Q: The target is a phage tail assembly chaperone-like domain-containing protein from an Alphaproteobacteria bacterium.

Target sequence: MIMENFYIGQDLGLNYAPEAAVWCNCNNAVLQKTNEGHWIISASVIDTADAAKDARIRRNALLSASDWTQLPNAPLSAEEKARWEQYRQHLRDIPKQSGFPTAIDWQEP

Starting minibinder: SKIIEMAFAAENVESEEFVKILFKNILRNFGLEDELEYVLYNAKSYEEAVELIRQLIFDELDVEEVEIEPEIENGFLYVDLRVKLR

Structure prediction before any mutation:
Amino acid sequence: MIMENFYIGQDLGLNYAPEAAVWCNCNNAVLQKTNEGHWIISASVIDTADAAKDARIRRNALLSASDWTQLPNAPLSAEEKARWEQYRQHLRDIPKQSGFPTAIDWQEP
Amino acid sequence: SKIIEMAFAAENVESEEFVKILFKNILRNFGLEDELEYVLYNAKSYEEAVELIRQLIFDELDVEEVEIEPEIENGFLYVDLRVKLR
Repeated sequence: MIMENFYIGQDLGLNYAPEAAVWCNCNNAVLQKTNEGHWIISASVIDTADAAKDARIRRNALLSASDWTQLPNAPLSAEEKARWEQYRQHLRDIPKQSGFPTAIDWQEP
Repeated sequence: SKIIEMAFAAENVESEEFVKILFKNILRNFGLEDELEYVLYNAKSYEEAVELIRQLIFDELDVEEVEIEPEIENGFLYVDLRVKLR
């Protein structure tokens, strides 16, 4: 009975019934724990790992593309230098976001 | 680094079929389903099987850490798995 009500994306709260995990075995799903300590029925961990890898590749490319702003002779005012430093710090902190890697807040420089 | 925490369970730890389905699901979630036969052939217990699975995940998926902890409660085999991404 309870197993028929499970679905991908469902938030089970702080504790899960073992029936939810058993349901996942037959439905290509897995229980994942959120940063808030809730168990969620998810479709695949490999997709999350791939998203994290892709996000880090993009983040590293954006850091590399902005390396010129860190040169001593970059043609930037003090205020522009501060904005670039803030942007670069935001990039370095992306993996700390609660939505990482599936819901990332990408800022513009 | 991001930590992903997962849980799995098999309804009957003494059922080879249910335990096999559990291992298949763990491996499938990491793109390693083809390794199921290797794990089943080389493990003599569920403890050995989960250790082989941990090694496969660590070796194949460029992750920083893999922890896997099996536990039996009321006939269920529970498996907690944590992966620390780079």

A: All structures and binding effects here are computed estimates, untested by experiment.

Q: Would a binder with A7F and N25P outcompete the starting design?

A: No, plausibly it would lose badly. Binder A7 nestles against target Y16, L31 and W39, while binder N25 hydrogen-bonds to the target's A29 backbone. The variant cannot be placed reliably; phenylalanine may be too bulky, and proline may disrupt the first helix.

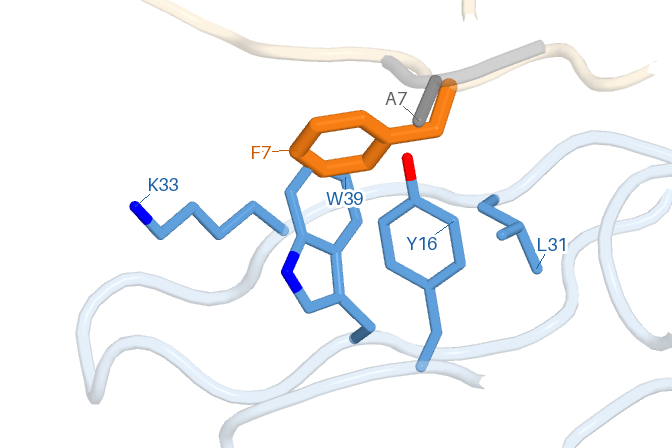
A7F overlaid on the earlier pose, with the old side chain gray, the new orange, and target Y16, L31 and W39 blue. These views use one predicted model apiece and draw its polar contacts as dashes; the discussion ignores those that don't recur across predictions.

Q: Do R28L and F76M strengthen the binder's hold?

A: No, predicted binding gets much weaker, with no dependable pose. Binder R28 originally hydrogen-bonds to target N28, which leucine's side chain cannot do, and methionine replaces a ring resting on target P18. Either loss could matter.

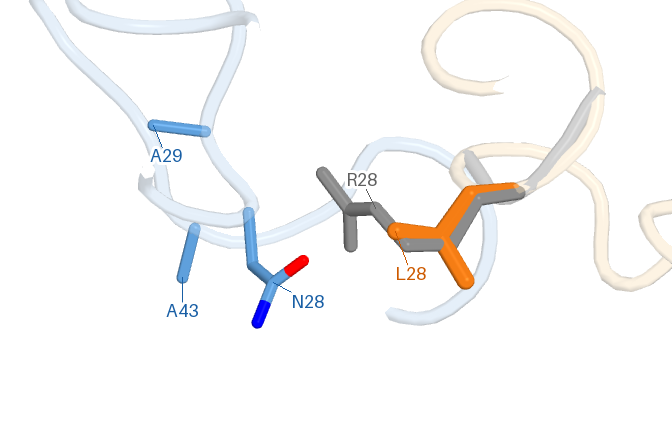
R28L overlaid on the earlier pose, near target N28 and A29.

Q: Would F8V with R28H be expected to raise or lower binding?

A: Lower it sharply, most likely. Binder F8, on the first strand, lies against target V30. The new arrangement is uncertain, but the shorter side chains may fail to reach target V30 and N28.

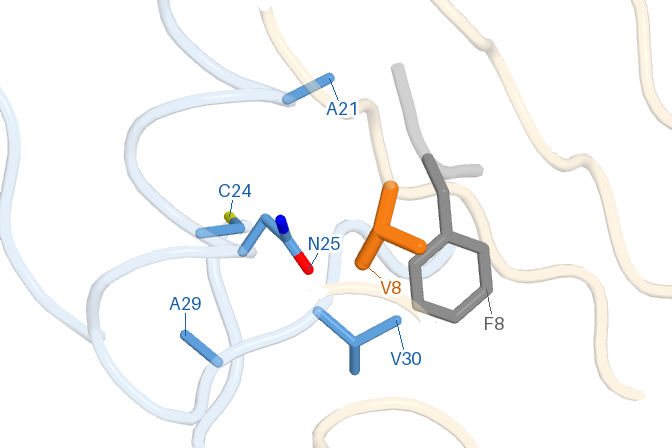
F8V beside target N25, A29 and V30.

Q: Suppose E5D and Y78N were introduced. What would happen?

A: Binding would probably weaken. Binder D5 keeps the backbone hydrogen bond to target K33 but loses the salt bridge, and binder N78 touches target P18 but no longer Y16. Binder D80 gains a hydrogen bond to target Y16, while binder R82 brings a like charge near target K33.

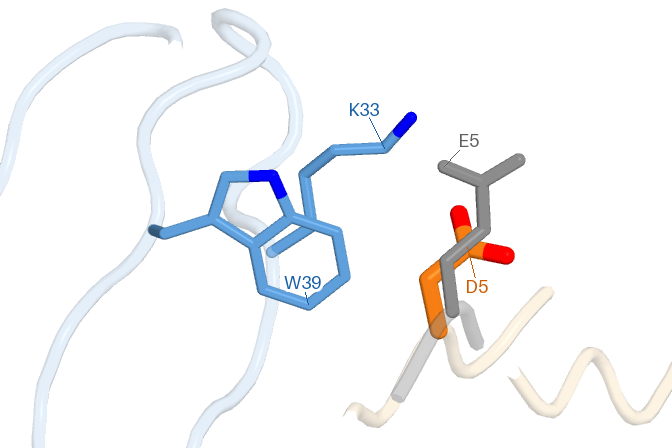
E5D near target K33 and W39, with the old binder overlaid on the new pose.

Q: Would a variant with A7R, F8D, N25D and Y78F outcompete the start?

A: No, it would plausibly fall far behind, and its placement is unresolved. Three new charges replace neutral contacts, two against hydrophobic target residues such as V30 and W39, where burying charge is probably costly.

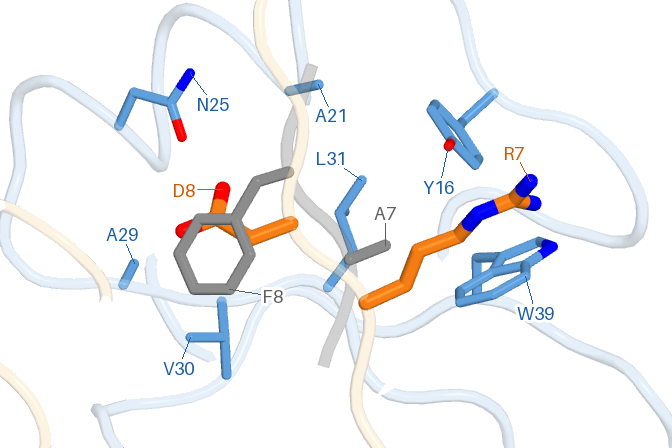
A7R and F8D among target Y16, V30, L31 and W39.

Q: Are A9R and L85P predicted to tighten binding?

A: No, modeled binding is far weaker, and no clear pose emerges. Arginine may crowd the spot where the binder's A9 backbone bonds to target N25. Binder L85 has no stable target contact, but proline could distort its strand.

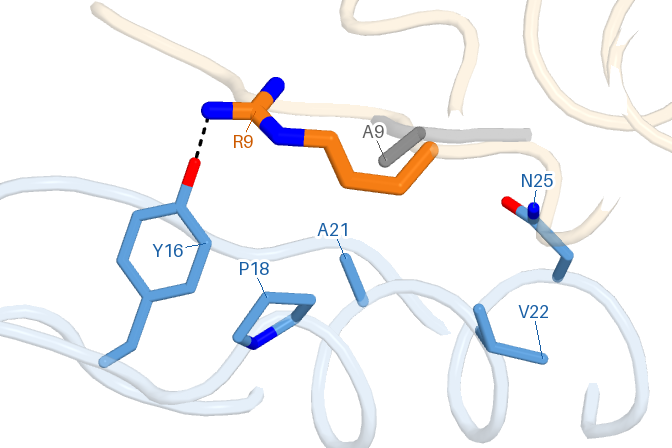
A9R near target A21, V22 and N25.

Q: Which way would I4L with A7V be expected to move binding?

A: Far down, most likely. Binder residue 4 shifts from target Q32 to V45. Binder V7 keeps its backbone bond to target L31 and contact with W39, but stops packing against Y16 and L31. Binder N29 and Y78 also lose target V30 and P18, respectively. Branched valine may fit poorly where alanine sits.

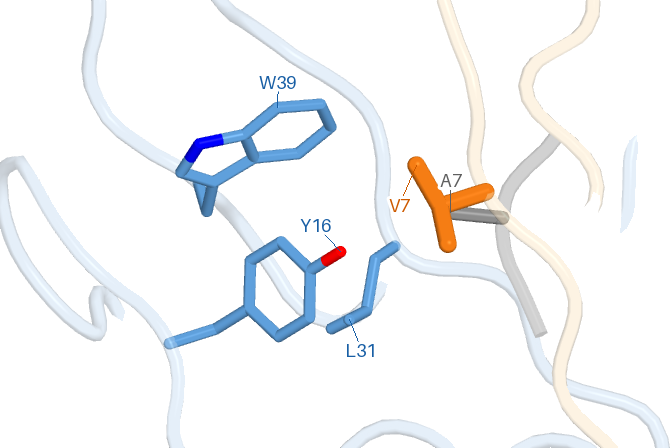
A7V beside target Y16, L31 and W39.

Q: What if the binder carried I4Q and Y78P?

A: Binding would probably weaken greatly. There is no trustworthy pose, but proline removes the ring covering target Y16 and P18 and may disturb the third strand. Glutamine may also alter the contact with target Q32.

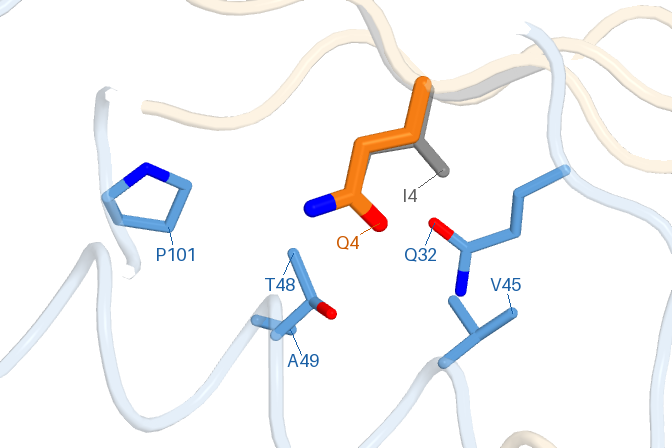
I4Q overlaid on the earlier pose, near target Q32 and V45.

Q: Would I21A with F76Y outcompete the start?

A: Yes, plausibly it would, making this the best design so far. Binder residue 21 goes from packing against target N25 to grazing it, while binder Y76 rests on target P18 as phenylalanine does. These contacts do not explain the gain.

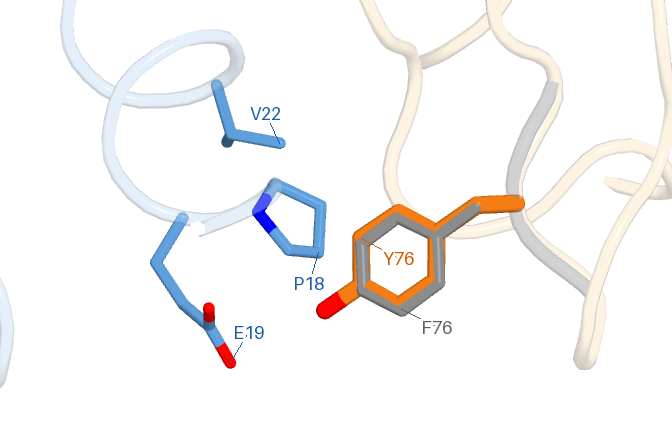
F76Y near target P18, E19 and V22, with the old binder overlaid on the new pose.

Q: Does adding L22V and N29D strengthen that design's hold?

A: No, predicted binding drops steeply, leaving the pose in doubt. Binder L22 only brushes target N25, whereas binder N29 sits against target V30 and S44 and hydrogen-bonds to the latter. A charge may be unwelcome in that snug position.

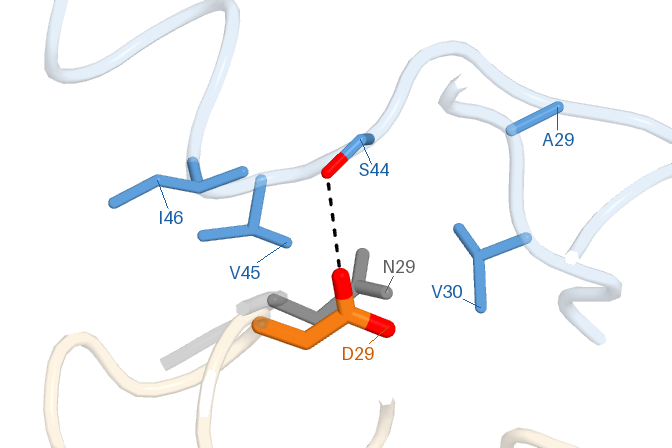
N29D among target V30, S44, V45 and I46.

Q: Would A9V with L22M be expected to raise or lower binding?

A: Raise it, most likely, and both carry forward. Binder V9 retains the backbone bond to target N25 and adds packing against target A21 and V22. Binder M22, like leucine, hardly reaches target N25, so valine's hydrophobic fit against the target helix may help, though the two mutations are not assessed separately.

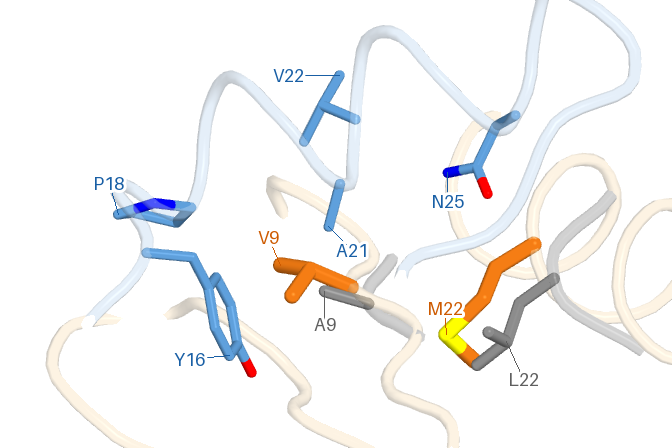
A9V and L22M near target A21, V22 and N25.

Q: Suppose E5N, A7V, N25Y and R28W were introduced together?

A: Binding would probably be much weaker, and no reliable complex forms in the prediction. Binder N25 hydrogen-bonds to target N25 and the C24 and A29 backbones, a compact network that tyrosine is unlikely to reproduce. The other mutations may contribute.

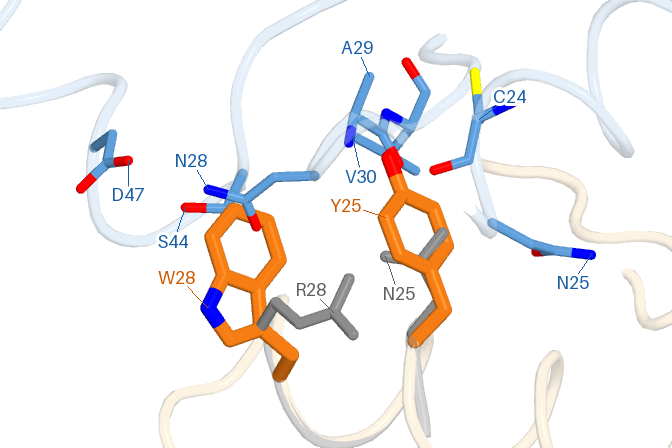
N25Y and R28W overlaid on the earlier pose, near target C24, N25, N28 and A29.

Q: Would E11Y with R28Q outcompete the best design so far?

A: No, plausibly it would lose. Binder Y11 makes fuller contact with target V22, and binder N29 gains a backbone bond to target V45. However, binder Q28 only skims target N28, where arginine packs, and binder Y78 leaves target Y16. The losses may outweigh the gains.

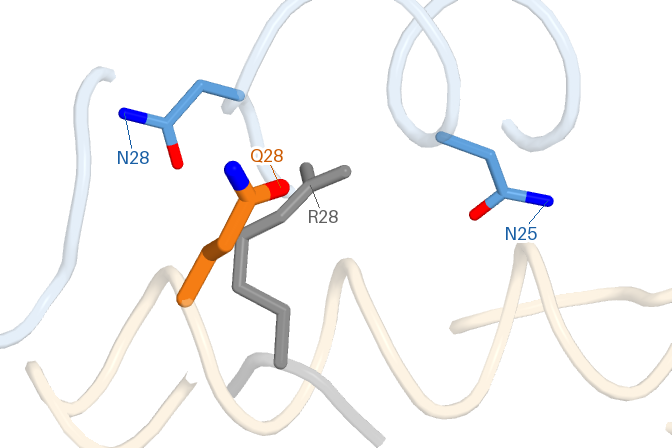
R28Q beside target N25 and N28.

Q: Are F8R and R28L predicted to strengthen binding?

A: No, it is expected to be far weaker. The new contacts are uncertain, but the swaps look mismatched: a charge by hydrophobic target V30, and a hydrocarbon by polar target N28.

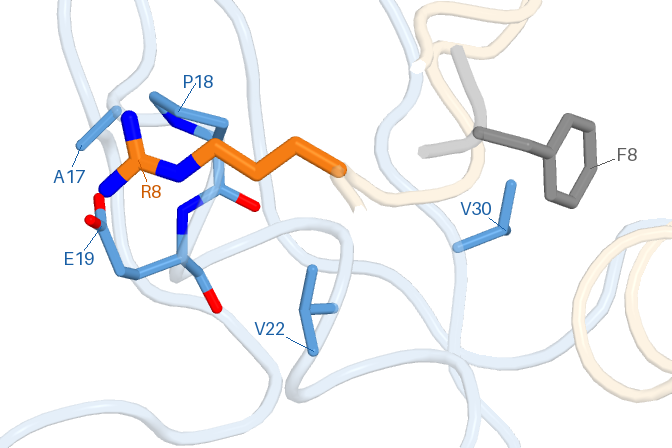
F8R overlaid on the earlier pose, with target P18, E19, V22 and V30.

Q: Would M6L, E11G, Y46H and L61S be expected to raise or lower binding?

A: Raise it, most likely, so all four join the best design so far. Binder L6 keeps target V30 and V45 and adds Q32. Binder residue 11 still only grazes target V22, and 46 and 61 make no lasting contact. Elsewhere, binder V9 reaches target P18, binder F18 meets target V22, and binder Y76 hydrogen-bonds to target E19, though binder N25 loses its bond to target C24. No single mutation can be credited.

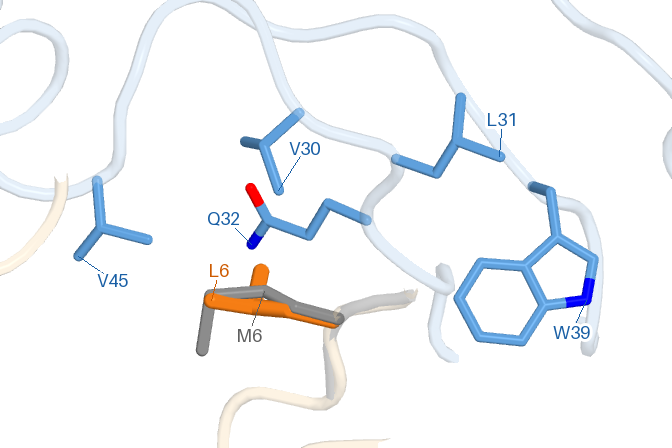
M6L among target V30, Q32 and V45.

Q: What would happen with V9P and N25D?

A: Binding would probably fall sharply, with no credible pose. Both binder positions hydrogen-bond to target N25. Proline lacks a backbone NH and aspartate lacks asparagine's side-chain donor, so that network may fail.

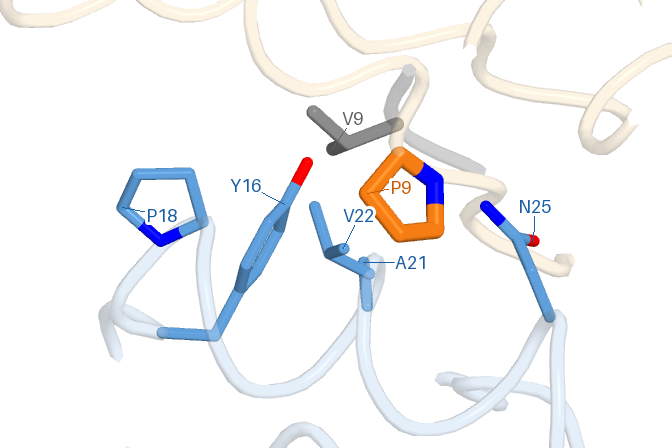
V9P overlaid on the earlier pose, near target A21, V22 and N25.

Q: Would I4L with D62P outcompete the best design so far?

A: Plausibly not; they look evenly matched, and neither mutation is kept. Binder L4 trades target Q32 for V45 and I46, and binder P62 picks up target F100. Binder M22, R28 and F30 also gain contacts, but binder V9 and Y78 lose target Y16, perhaps cancelling the benefit.

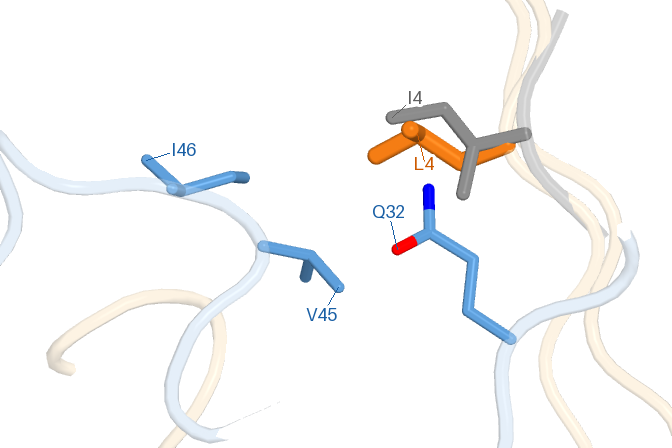
I4L near target Q32, V45 and I46, with the old binder overlaid on the new pose.

Q: Do I4P and Y78H strengthen the hold?

A: No, predicted binding gets weaker. Binder P4 scarcely reaches target Q32, binder H78 keeps target P18 but loses Y16, and binder V9 loses Y16 too. Here, no firm new contacts appear to compensate.

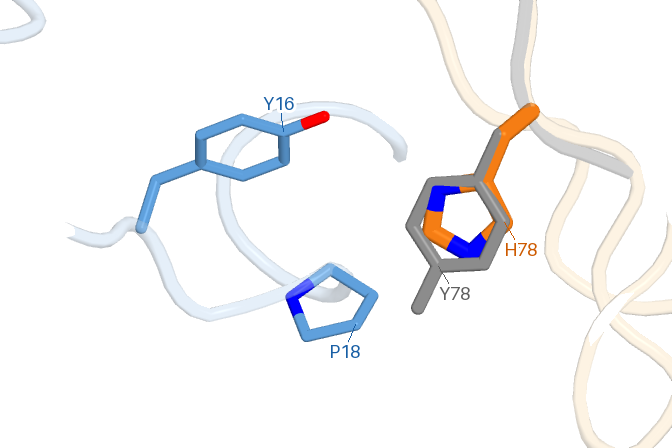
Y78H beside target Y16 and P18, with the old binder overlaid on the new pose.

Q: Would L6F, A7M, G11L and N25D be expected to raise or lower binding?

A: Lower it greatly, most likely. The pose is uncertain, but larger side chains may crowd the strand against target V30, L31 and W39, while aspartate cannot donate to the target's A29 backbone.

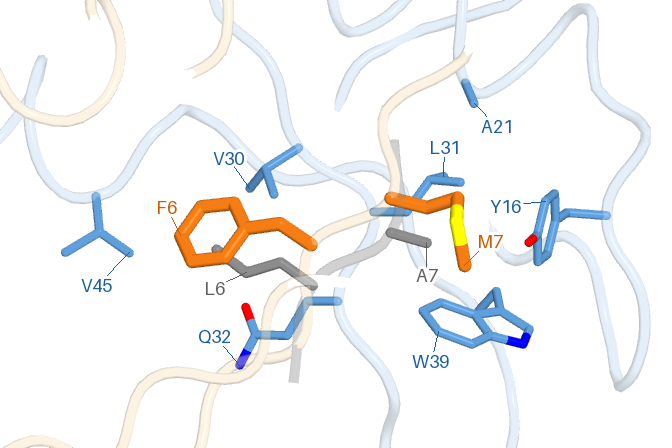
A7M and L6F among target Y16, V30, L31 and W39.

Q: Which design comes out best overall?

A: The one carrying M6L, A9V, E11G, I21A, L22M, Y46H, L61S and F76Y. It is predicted to bind far better than the start, with a confidently modeled interface.

Its sequence: SKIIELAFVAGNVESEEFVKAMFKNILRNFGLEDELEYVLYNAKSHEEAVELIRQLIFDESDVEEVEIEPEIENGYLYVDLRVKLR

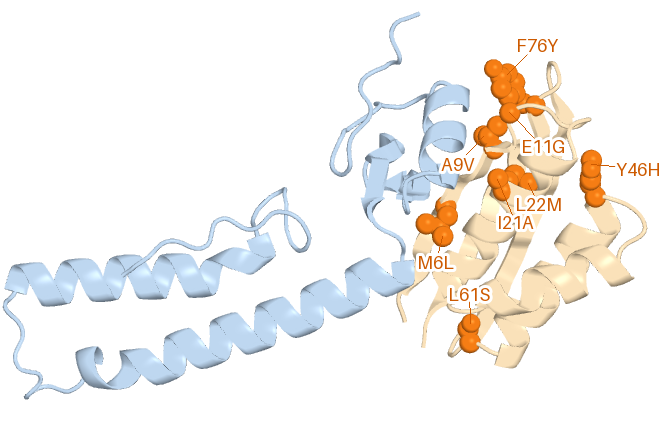
The final complex, with the target pale blue, the binder pale orange and mutated side chains as orange spheres.

Q: What does this target want from a binder?

A: The predictions favor a first strand that pairs through binder E5 and A7 with the backbone of target K33 and L31. Along it, they favor hydrophobic I4, L6 and F8 against target Q32, V45 and V30, a small alanine at 7, and valine at 9 against target A21 and V22.

On the binder's helix, they favor hydrogen-bonding side chains: neutral asparagines at 25 and 29, and arginine at 28 facing target N28. On the third strand, tyrosines at 76 and 78 cover target P18 and reach target E19 and Y16, respectively.

They disfavor larger residues at binder position 7, charge at 8, aspartate at 25 or 29, replacing R28, and proline at 9, 25 or 78. Since every variant combines mutations, these preferences for individual positions remain inferences.